User: The target is LYR motif-containing protein 2 from Neoptera, possibly just one domain of it. The binder is a nanobody, numbered sequentially rather than by an antibody scheme.

Target sequence: MSEKMPQATMTLKQFMLRQQVLKLYRSFLRAIRDVPDEESRKELLEWARSDFKNNKHHTDEYAIKMLISHGERQLKQLQQNVAFSR

Starting nanobody: QVQLVESGGGLVQAGASLRLSCAASGSIYADVLPEMGWYRQAPGKQRELVAAIRLRLRRTNYADSVKGRFTISRDRAKNMVYLQMNSLKPEDTAVYYCNFEADTYSGDYESWGQGTQVTVSS

Co-folded model of the target and the binder:
Amino acid sequence: MSEKMPQATMTLKQFMLRQQVLKLYRSFLRAIRDVPDEESRKELLEWARSDFKNNKHHTDEYAIKMLISHGERQLKQLQQNVAFSR
Amino acid sequence: QVQLVESGGGLVQAGASLRLSCAASGSIYADVLPEMGWYRQAPGKQRELVAAIRLRLRRTNYADSVKGRFTISRDRAKNMVYLQMNSLKPEDTAVYYCNFEADTYSGDYESWGQGTQVTVSS
Repeated sequence: MSEKMPQATMTLKQFMLRQQVLKLYRSFLRAIRDVPDEESRKELLEWARSDFKNNKHHTDEYAIKMLISHGERQLKQLQQNVAFSR
Repeated sequence: QVQLVESGGGLVQAGASLRLSCAASGSIYADVLPEMGWYRQAPGKQRELVAAIRLRLRRTNYADSVKGRFTISRDRAKNMVYLQMNSLKPEDTAVYYCNFEADTYSGDYESWGQGTQVTVSS
């Protein structure tokens, strides 16, 4: 599949959603750094990278909002599991 | 959809070992924190957790009654989870069920196998 950007215009709402996705991705990367096991960190990084790449191709605003909501729940669960293992 | 098939059960003497296998069909590594586990149910008793593993974190959790005797493990390439059961006791007699849980896009998802019988004679 081509990785070409959609032509030209991004709505304000689309721009804001994209910024939320990027912020979420960075938050995942920070949480994964706190995972003590190297092999688990590697597997989680590969998951995060793949998940972010797959999701950036979505253009439907409703679908993107649902992915963000699910990702925020996943991040919370990851953060709780990392904190618990300390 | 995830389908689970258990194998490796049987009749053994106390003190023996068995290895249960759970073969998964479908995607079990889509979410960040998928979990698989083994539960058991003896006649007239409630189903109880035996061992669980957070697949990506490789974090394990065991019932007190099996700690030190049972080991759960995963093989991602084969889409398998195993339960190594050592030093088996008659009280380990039960139907053993494999379970998969994940927090998916559309909510919590859970799948169970049909179970495999483990009988430990004294």

Where is the site?

Reply: It is a mostly helical surface, including target Glu39 to Trp47 and Met66 to Ser85, plus loop residues Val35 and Asp37. All structures and outcomes here come from computer prediction, with nothing measured. Each step modifies the binder and is compared with the reference, the best design so far.

User: The first step is p.Val32Ile, p.Leu57Tyr, p.Asp103Thr and p.Gly107Arg. In CDR1, Val32 rests on target Trp47 and Gln74. In CDR2, Leu57 meets target Val35, Asn81 and Ser40. In CDR3, Asp103 bonds to target His70 and Arg73, while Gly107 has no regular partner. What happens?

Reply: The calculation strongly disfavors this and finds no reliable pose. Tyrosine may be too bulky, but no single replacement can be blamed.

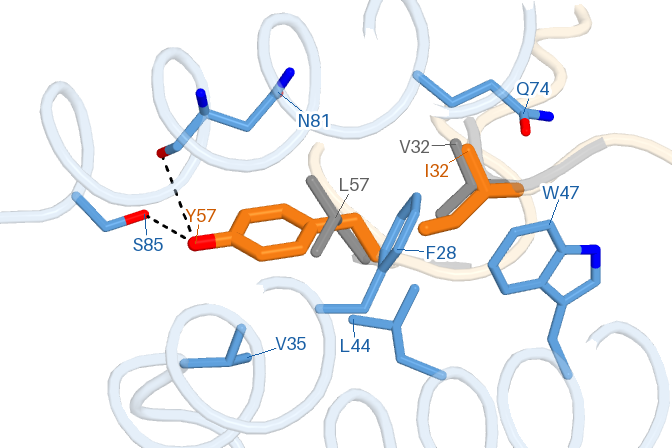
Binder p.Val32Ile and p.Leu57Tyr near target Trp47 and Val35, with old side chains gray, new ones orange and target residues blue. Only one of the repeated predictions is pictured each time, with dashes for its possible hydrogen bonds; a bond that most other predictions lack is treated as absent in the text.

User: What about p.Ala30Gly, p.Leu55His, p.Arg58Leu and p.Arg59Pro? Ala30's backbone bonds to target Trp47. In CDR2, Leu55 grazes target Glu43, Arg58 forms salt bridges with target Asp37 and Glu43, and Arg59 hydrogen-bonds to target Asn81.

Reply: It is predicted to bind worse, in a different pose. Gly30 loses contact, His55 bonds to target Glu43, Leu58 moves to target Leu44 and Trp47, and Pro59 to target Gln74 and Gln77. The new packing apparently cannot make up for the original arrangement.

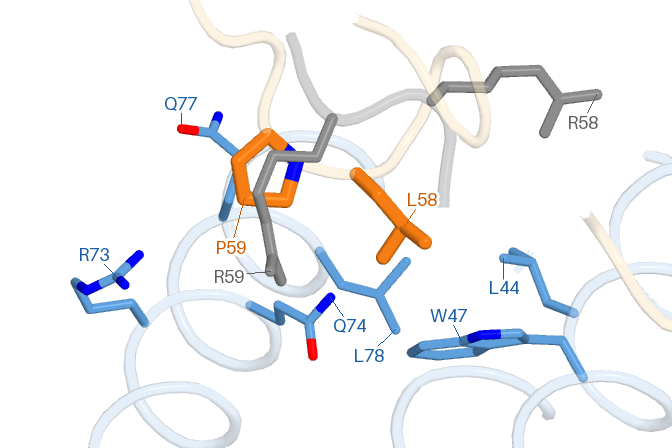
Binder p.Arg58Leu and p.Arg59Pro near target Trp47 and Gln77, with the old binder laid onto the new pose.

User: And p.Arg54Ile, where the CDR2 arginine only brushes target Asn81?

Reply: That is predicted to be helpful and becomes the reference. Isoleucine touches the same residue just as lightly, so the contacts do not explain the gain.

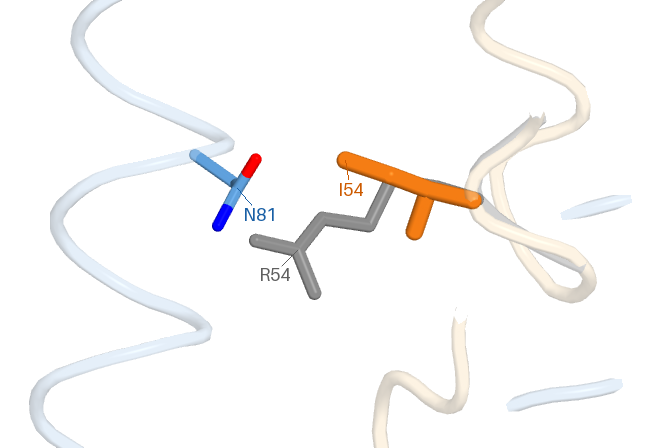
Binder p.Arg54Ile beside target Asn81.

User: How does p.Ala30Ser fare, given that alanine's backbone bond to target Trp47?

Reply: It is predicted to be harmless, without gain, so alanine stays. Serine keeps the bond, which needs no side chain.

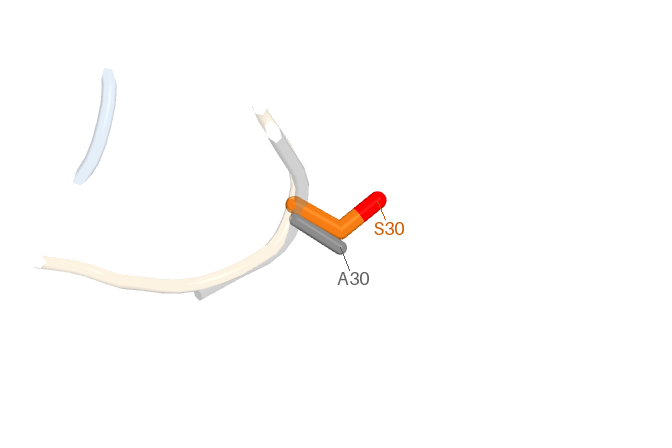
Binder p.Ala30Ser, with no target residue close enough to draw.

User: Take p.Asp31Asn, p.Leu33Phe, p.Leu57His and p.Arg59Leu. In CDR1, Asp31 bonds to target Gln74, and Leu33 lies against target Gln77, Leu78 and Asn81. Leu57 meets target Val35 and Asn81, and Arg59 bonds to target Asn81 and Ser85.

Reply: This is predicted to be very harmful, with no dependable pose. Several neighbors of target Asn81 change together, plausibly spoiling the fit there.

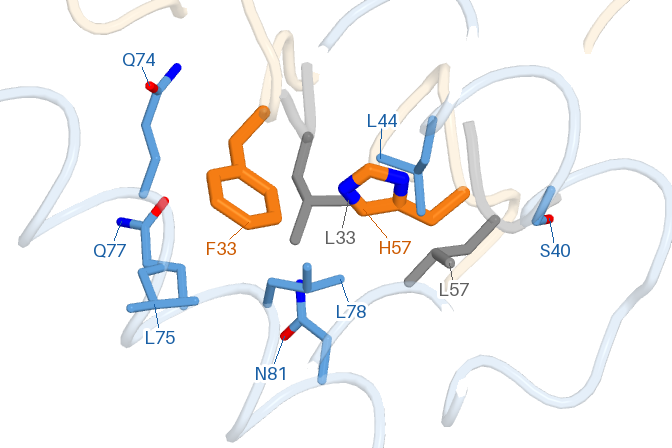
Binder p.Leu33Phe and p.Leu57His near target Ser40, Leu78 and Asn81.

User: What of p.Tyr29Gln, p.Val32Glu, p.Leu57Gly and p.Thr104Ile? Tyr29 skims target Glu43 and Trp47, Val32 sits on target Trp47, Leu57 on target Val35, and Thr104's backbone bonds to target His70 and Arg73.

Reply: The calculation heavily disfavors them and cannot place the binder with confidence. A charge beside tryptophan and the loss of leucine's packing are both plausible causes.

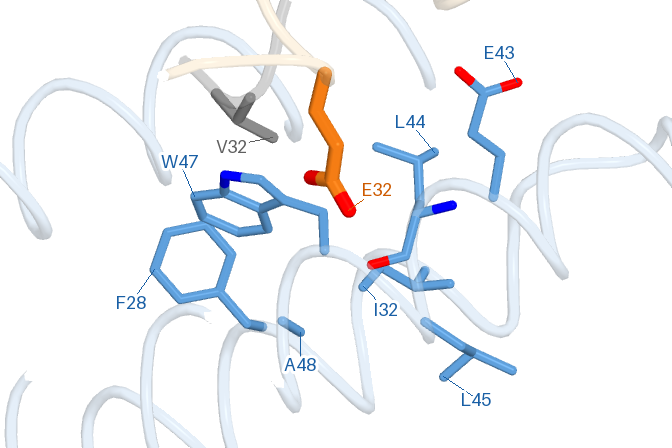
Binder p.Val32Glu near target Phe28, Leu44 and Trp47, with the variant laid onto the earlier pose.

User: Next come p.Tyr29Asn and p.Asp103Asn. Tyr29 has only those light contacts, while Asp103 has a backbone bond to target His70 and a salt bridge to target Arg73.

Reply: The pair is predicted to bind better and joins the reference. Asn29's backbone bonds to target Trp47, and Asn103 to target Gln77. Binder Ala30 switches its bond to target His70, and Val32 gains packing on target Phe28 and a backbone bond to target Gln74. CDR1 seems better seated, though neither replacement can be credited alone.

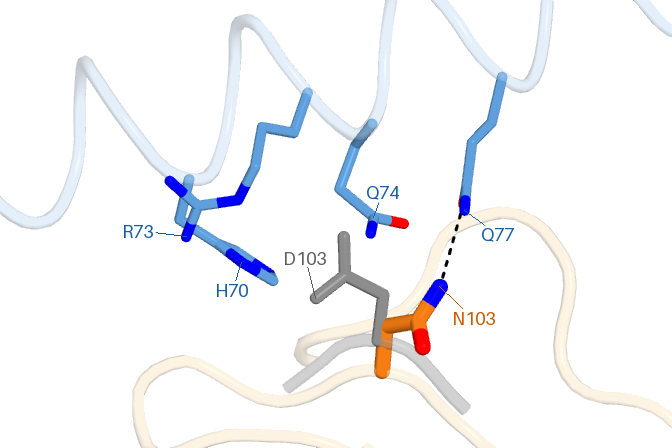
Binder p.Asp103Asn near target His70, Arg73 and Gln77.

User: Consider p.Leu33Arg, p.Ile54Trp, p.Arg58Gln and p.Asn103Thr. Leu33 lies on target Leu78 and its neighbors, Ile54 brushes target Asn81, Arg58 engages target Glu39, Ser40 and Glu43, and Asn103 bonds to target Gln77.

Reply: Predicted binding is far worse, and no credible pose emerges. Arginine against target Leu78 could be costly, but the effects cannot be separated.

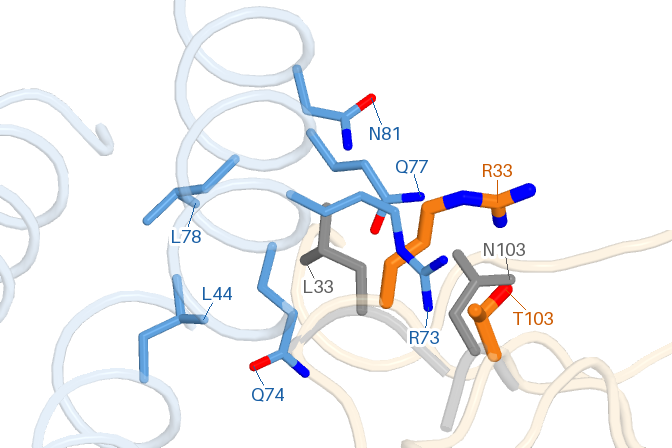
Binder p.Leu33Arg and p.Asn103Thr near target Arg73, Gln77 and Leu78.

User: What does p.Val32Gln do alone? The valine now nestles among target Phe28, Trp47, Gln74 and Leu78.

Reply: It is predicted to be harmful. Glutamine keeps target Trp47 and Gln74, bonding to the latter's backbone, but loses target Phe28 and Leu78. This largely hydrophobic patch probably suits a compact nonpolar side chain better than an amide.

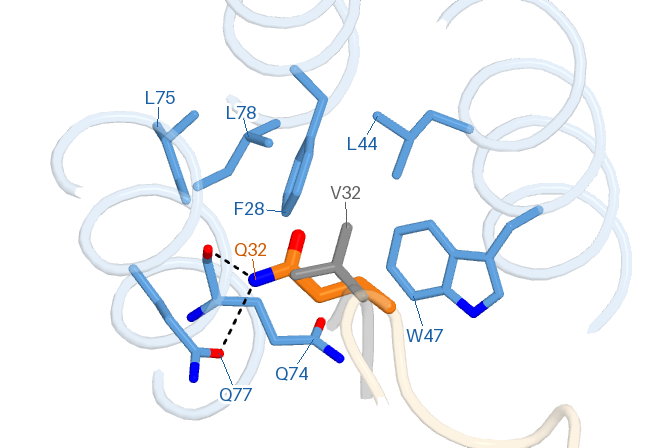
Binder p.Val32Gln among target Phe28, Trp47, Gln74 and Leu78.

User: And p.Leu33Phe with p.Arg58Thr? Leu33 contacts target Gln77, Leu78 and Asn81, and Arg58 target Glu39, Ser40 and Glu43.

Reply: They are strongly disfavored by the calculation. Thr58 only grazes target Ser40. Phe33 adds target Leu44, but binder Val32 loses target Phe28 and Leu78, suggesting that the ring crowds its neighbor.

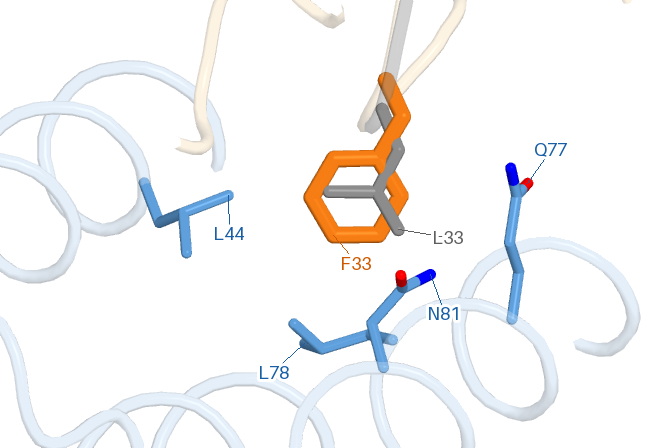
Binder p.Leu33Phe near target Leu44, Gln77, Leu78 and Asn81.

User: Suppose p.Val32Ile, p.Arg56Asn, p.Arg58Met and p.Thr104Val. Val32 and Arg58 have the contacts just described, Arg56 in CDR2 stretches across target Glu43, Leu44 and Trp47, and Thr104 skims target His70.

Reply: That is predicted to bind much worse. Ile32 trades target Leu78 for Leu44, Asn56 no longer reaches target Trp47, and Met58 and Val104 make only slight contact. Binder Leu57 and Arg59 also lose hydrogen bonds, so CDR2 may be loosened.

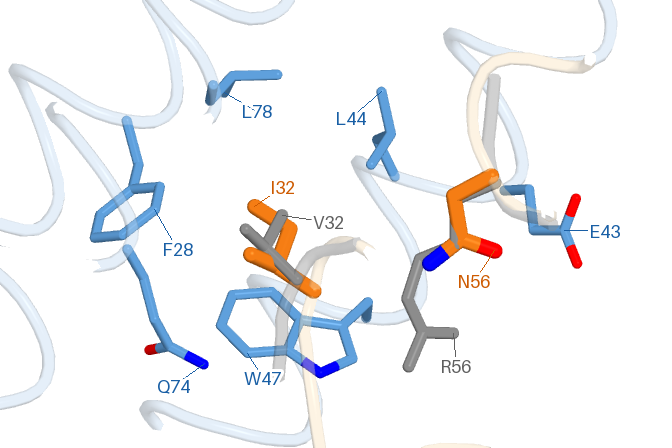
Binder p.Val32Ile and p.Arg56Asn near target Phe28, Leu44 and Trp47.

User: How about p.Ala30Ser, p.Glu101Lys, p.Tyr105Leu and p.Asp108Arg? Ala30's backbone bonds to target His70. In CDR3, Tyr105 rests on target Leu67 and His70, while Glu101 and Asp108 have no lasting contacts.

Reply: The calculation favors this set, and it is carried forward. Ser30's backbone bonds to target His70 and Gln74, and Leu105 covers target Met66 and His70. Lys101 and Arg108 still have no steady partners. Leucine may suit the methionine, or the charge reversals may act indirectly.

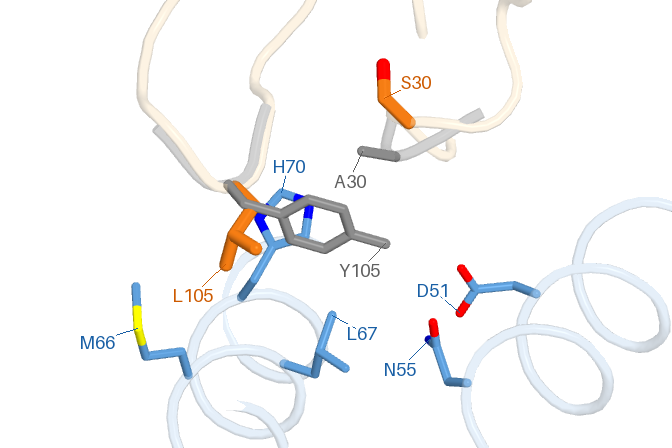
Binder p.Tyr105Leu and p.Ala30Ser near target Met66, Leu67 and His70.

User: Now p.Ser30Tyr, p.Val32Asn, p.Leu33Asn and p.Leu57Asn. Ser30 has those backbone bonds, and the others pack against target Trp47, Leu78 and Val35, respectively.

Reply: The predicted harm is severe, leaving no trustworthy pose. Amides probably substitute poorly for the nonpolar side chains, though the bulky tyrosine could contribute.

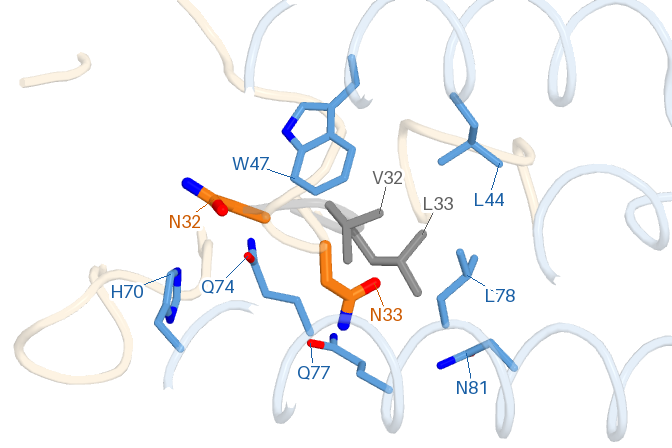
Binder p.Val32Asn and p.Leu33Asn near target Trp47 and Leu78, with the variant laid onto the earlier pose.

User: What about p.Arg58Met with p.Leu105Ile? Arg58 touches target Glu39, bonds to target Ser40 and pairs with target Glu43. Leu105 covers target Met66 and His70.

Reply: The pair is predicted to be harmless but no better, so the reference stands. Ile105 adds target Leu67, while Met58 merely brushes target Ser40. Binder framework Arg76 shifts toward target Asp37 and Glu39, perhaps compensating.

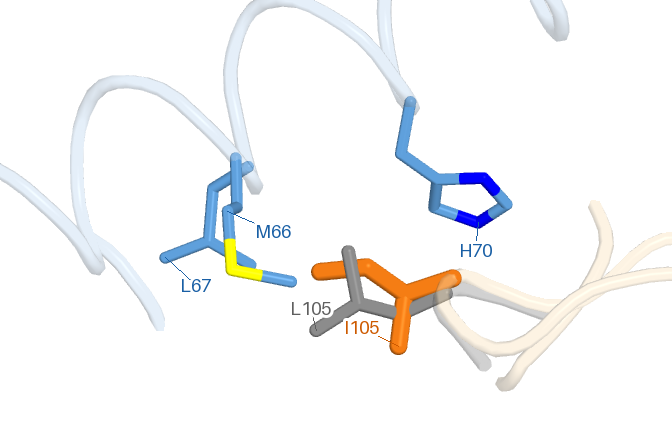
Binder p.Leu105Ile near target Met66, Leu67 and His70.

User: And p.Arg58Met alone, starting from those same arginine contacts?

Reply: Predicted binding is again about unchanged, and arginine stays. Binder Arg76 shifts as before. The salt bridge from position 58 thus seems dispensable here, and isoleucine at 105 appears neutral. This also points to the accompanying replacements in the earlier loss involving Met58, although that reference differed.

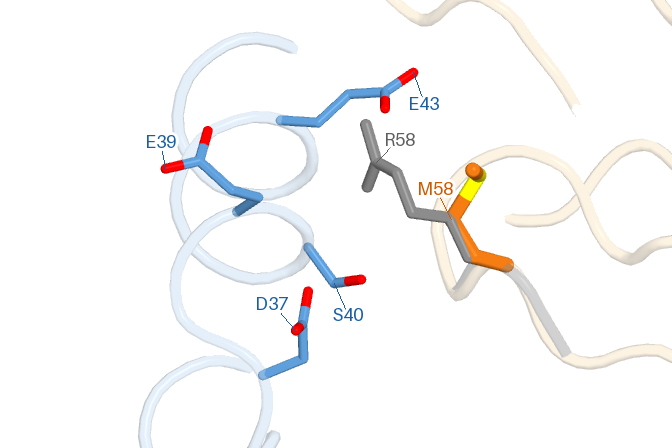
Binder p.Arg58Met near target Asp37, Glu39, Ser40 and Glu43.

User: Take p.Leu57Lys with p.Arg58Tyr. Leu57 packs against target Val35 and Asn81 with a backbone bond to target Ser40, and Arg58 faces target Glu39 and Glu43.

Reply: This is predicted to bind far worse. Lys57 retains only the backbone bond, while Tyr58 swings over to target Val35, Asn81, Val82 and Ser85. Those contacts apparently cannot replace the leucine's fit.

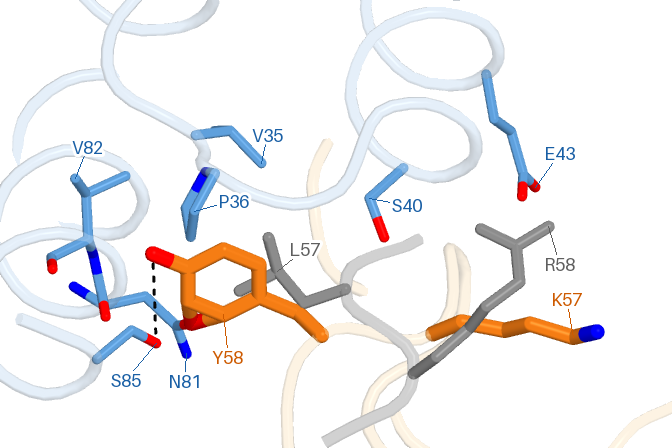
Binder p.Arg58Tyr and p.Leu57Lys near target Val35, Ser40, Asn81 and Ser85.

User: What happens with p.Leu33Gln and p.Asn103Ser? Leu33 lies against target Gln77, Leu78 and Asn81, and Asn103 now only skims target His70, Gln74 and Gln77.

Reply: The calculation disfavors them. Gln33 bonds to target Asn81 but loses target Gln77, Ser103 stays peripheral, and binder Arg56 loses its salt bridge to target Glu43. Polarity at 33 is the likelier cause, though it is not isolated.

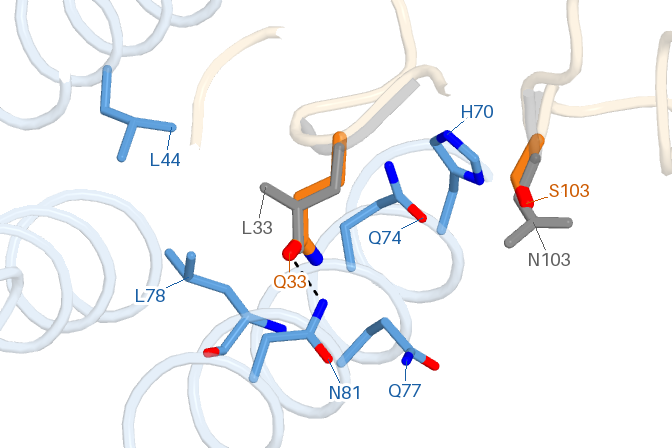
Binder p.Leu33Gln and p.Asn103Ser near target Gln77, Leu78 and Asn81.

User: And p.Arg58Pro with p.Arg59Gly? Arg58 engages target Glu39, Ser40 and Glu43, and Arg59 bonds to target Asn81.

Reply: They are predicted to be harmful. Pro58 hardly reaches target Ser40, and Gly59 has no stable contact. Binder Leu57 also loses target Val35 and Ser40, so proline and glycine may distort the loop.

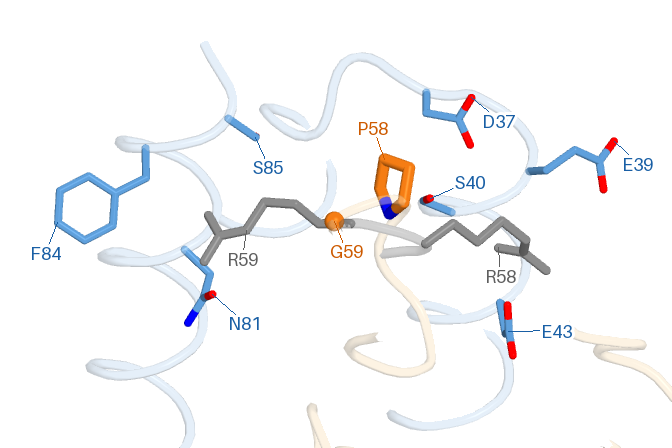
Binder p.Arg58Pro and p.Arg59Gly near target Ser40, Glu43 and Asn81.

User: What about reverting with p.Ser30Ala? Serine's backbone bonds to target His70 and Gln74.

Reply: It is predicted to be harmless, with no advantage, so serine remains. Alanine makes the same bonds. The earlier gain involving Ser30 therefore probably came from the accompanying CDR3 replacements.

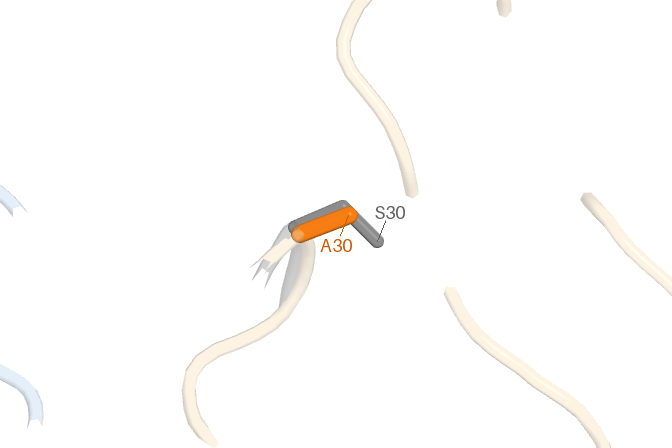
Binder p.Ser30Ala, with no target residue near enough to show.

User: Which design comes out best?

Reply: The one carrying p.Tyr29Asn, p.Ala30Ser, p.Arg54Ile, p.Glu101Lys, p.Asp103Asn, p.Tyr105Leu and p.Asp108Arg. It is predicted to bind far better than the start, with a confidently modelled interface.

Its sequence: QVQLVESGGGLVQAGASLRLSCAASGSINSDVLPEMGWYRQAPGKQRELVAAIILRLRRTNYADSVKGRFTISRDRAKNMVYLQMNSLKPEDTAVYYCNFKANTLSGRYESWGQGTQVTVSS

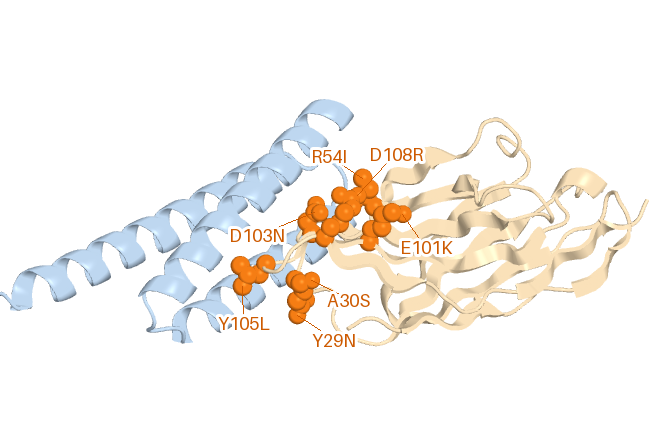
The final complex, with the target pale blue, the binder pale orange and side chains differing from the start as orange spheres.

User: So what does this target want from a binder?

Reply: The predictions favor a nonpolar core: binder Val32 against target Phe28 and Trp47, Leu33 against target Leu78, and Leu57 against target Val35. Every design changing one of these fares worse, although only glutamine at 32 is tested alone.

Beside that core, the favored design sets binder Arg56, Arg58 and framework Arg74 and Arg76 around target Glu43, with Arg59 bonding to target Asn81. Arg56 also supplies a long side chain reaching target Trp47, whereas position 58 tolerates methionine.

Binder positions 29 and 30 bond through their backbones, and alanine or serine serves at 30. Leucine or isoleucine suits binder position 105, against target Met66 and His70. Isoleucine at 54 is favored for reasons the contacts do not reveal.

The predictions argue against polar, charged or bulkier side chains at binder positions 32, 33 and 57, and against proline or glycine in the CDR2 tip, even when a replacement adds contacts.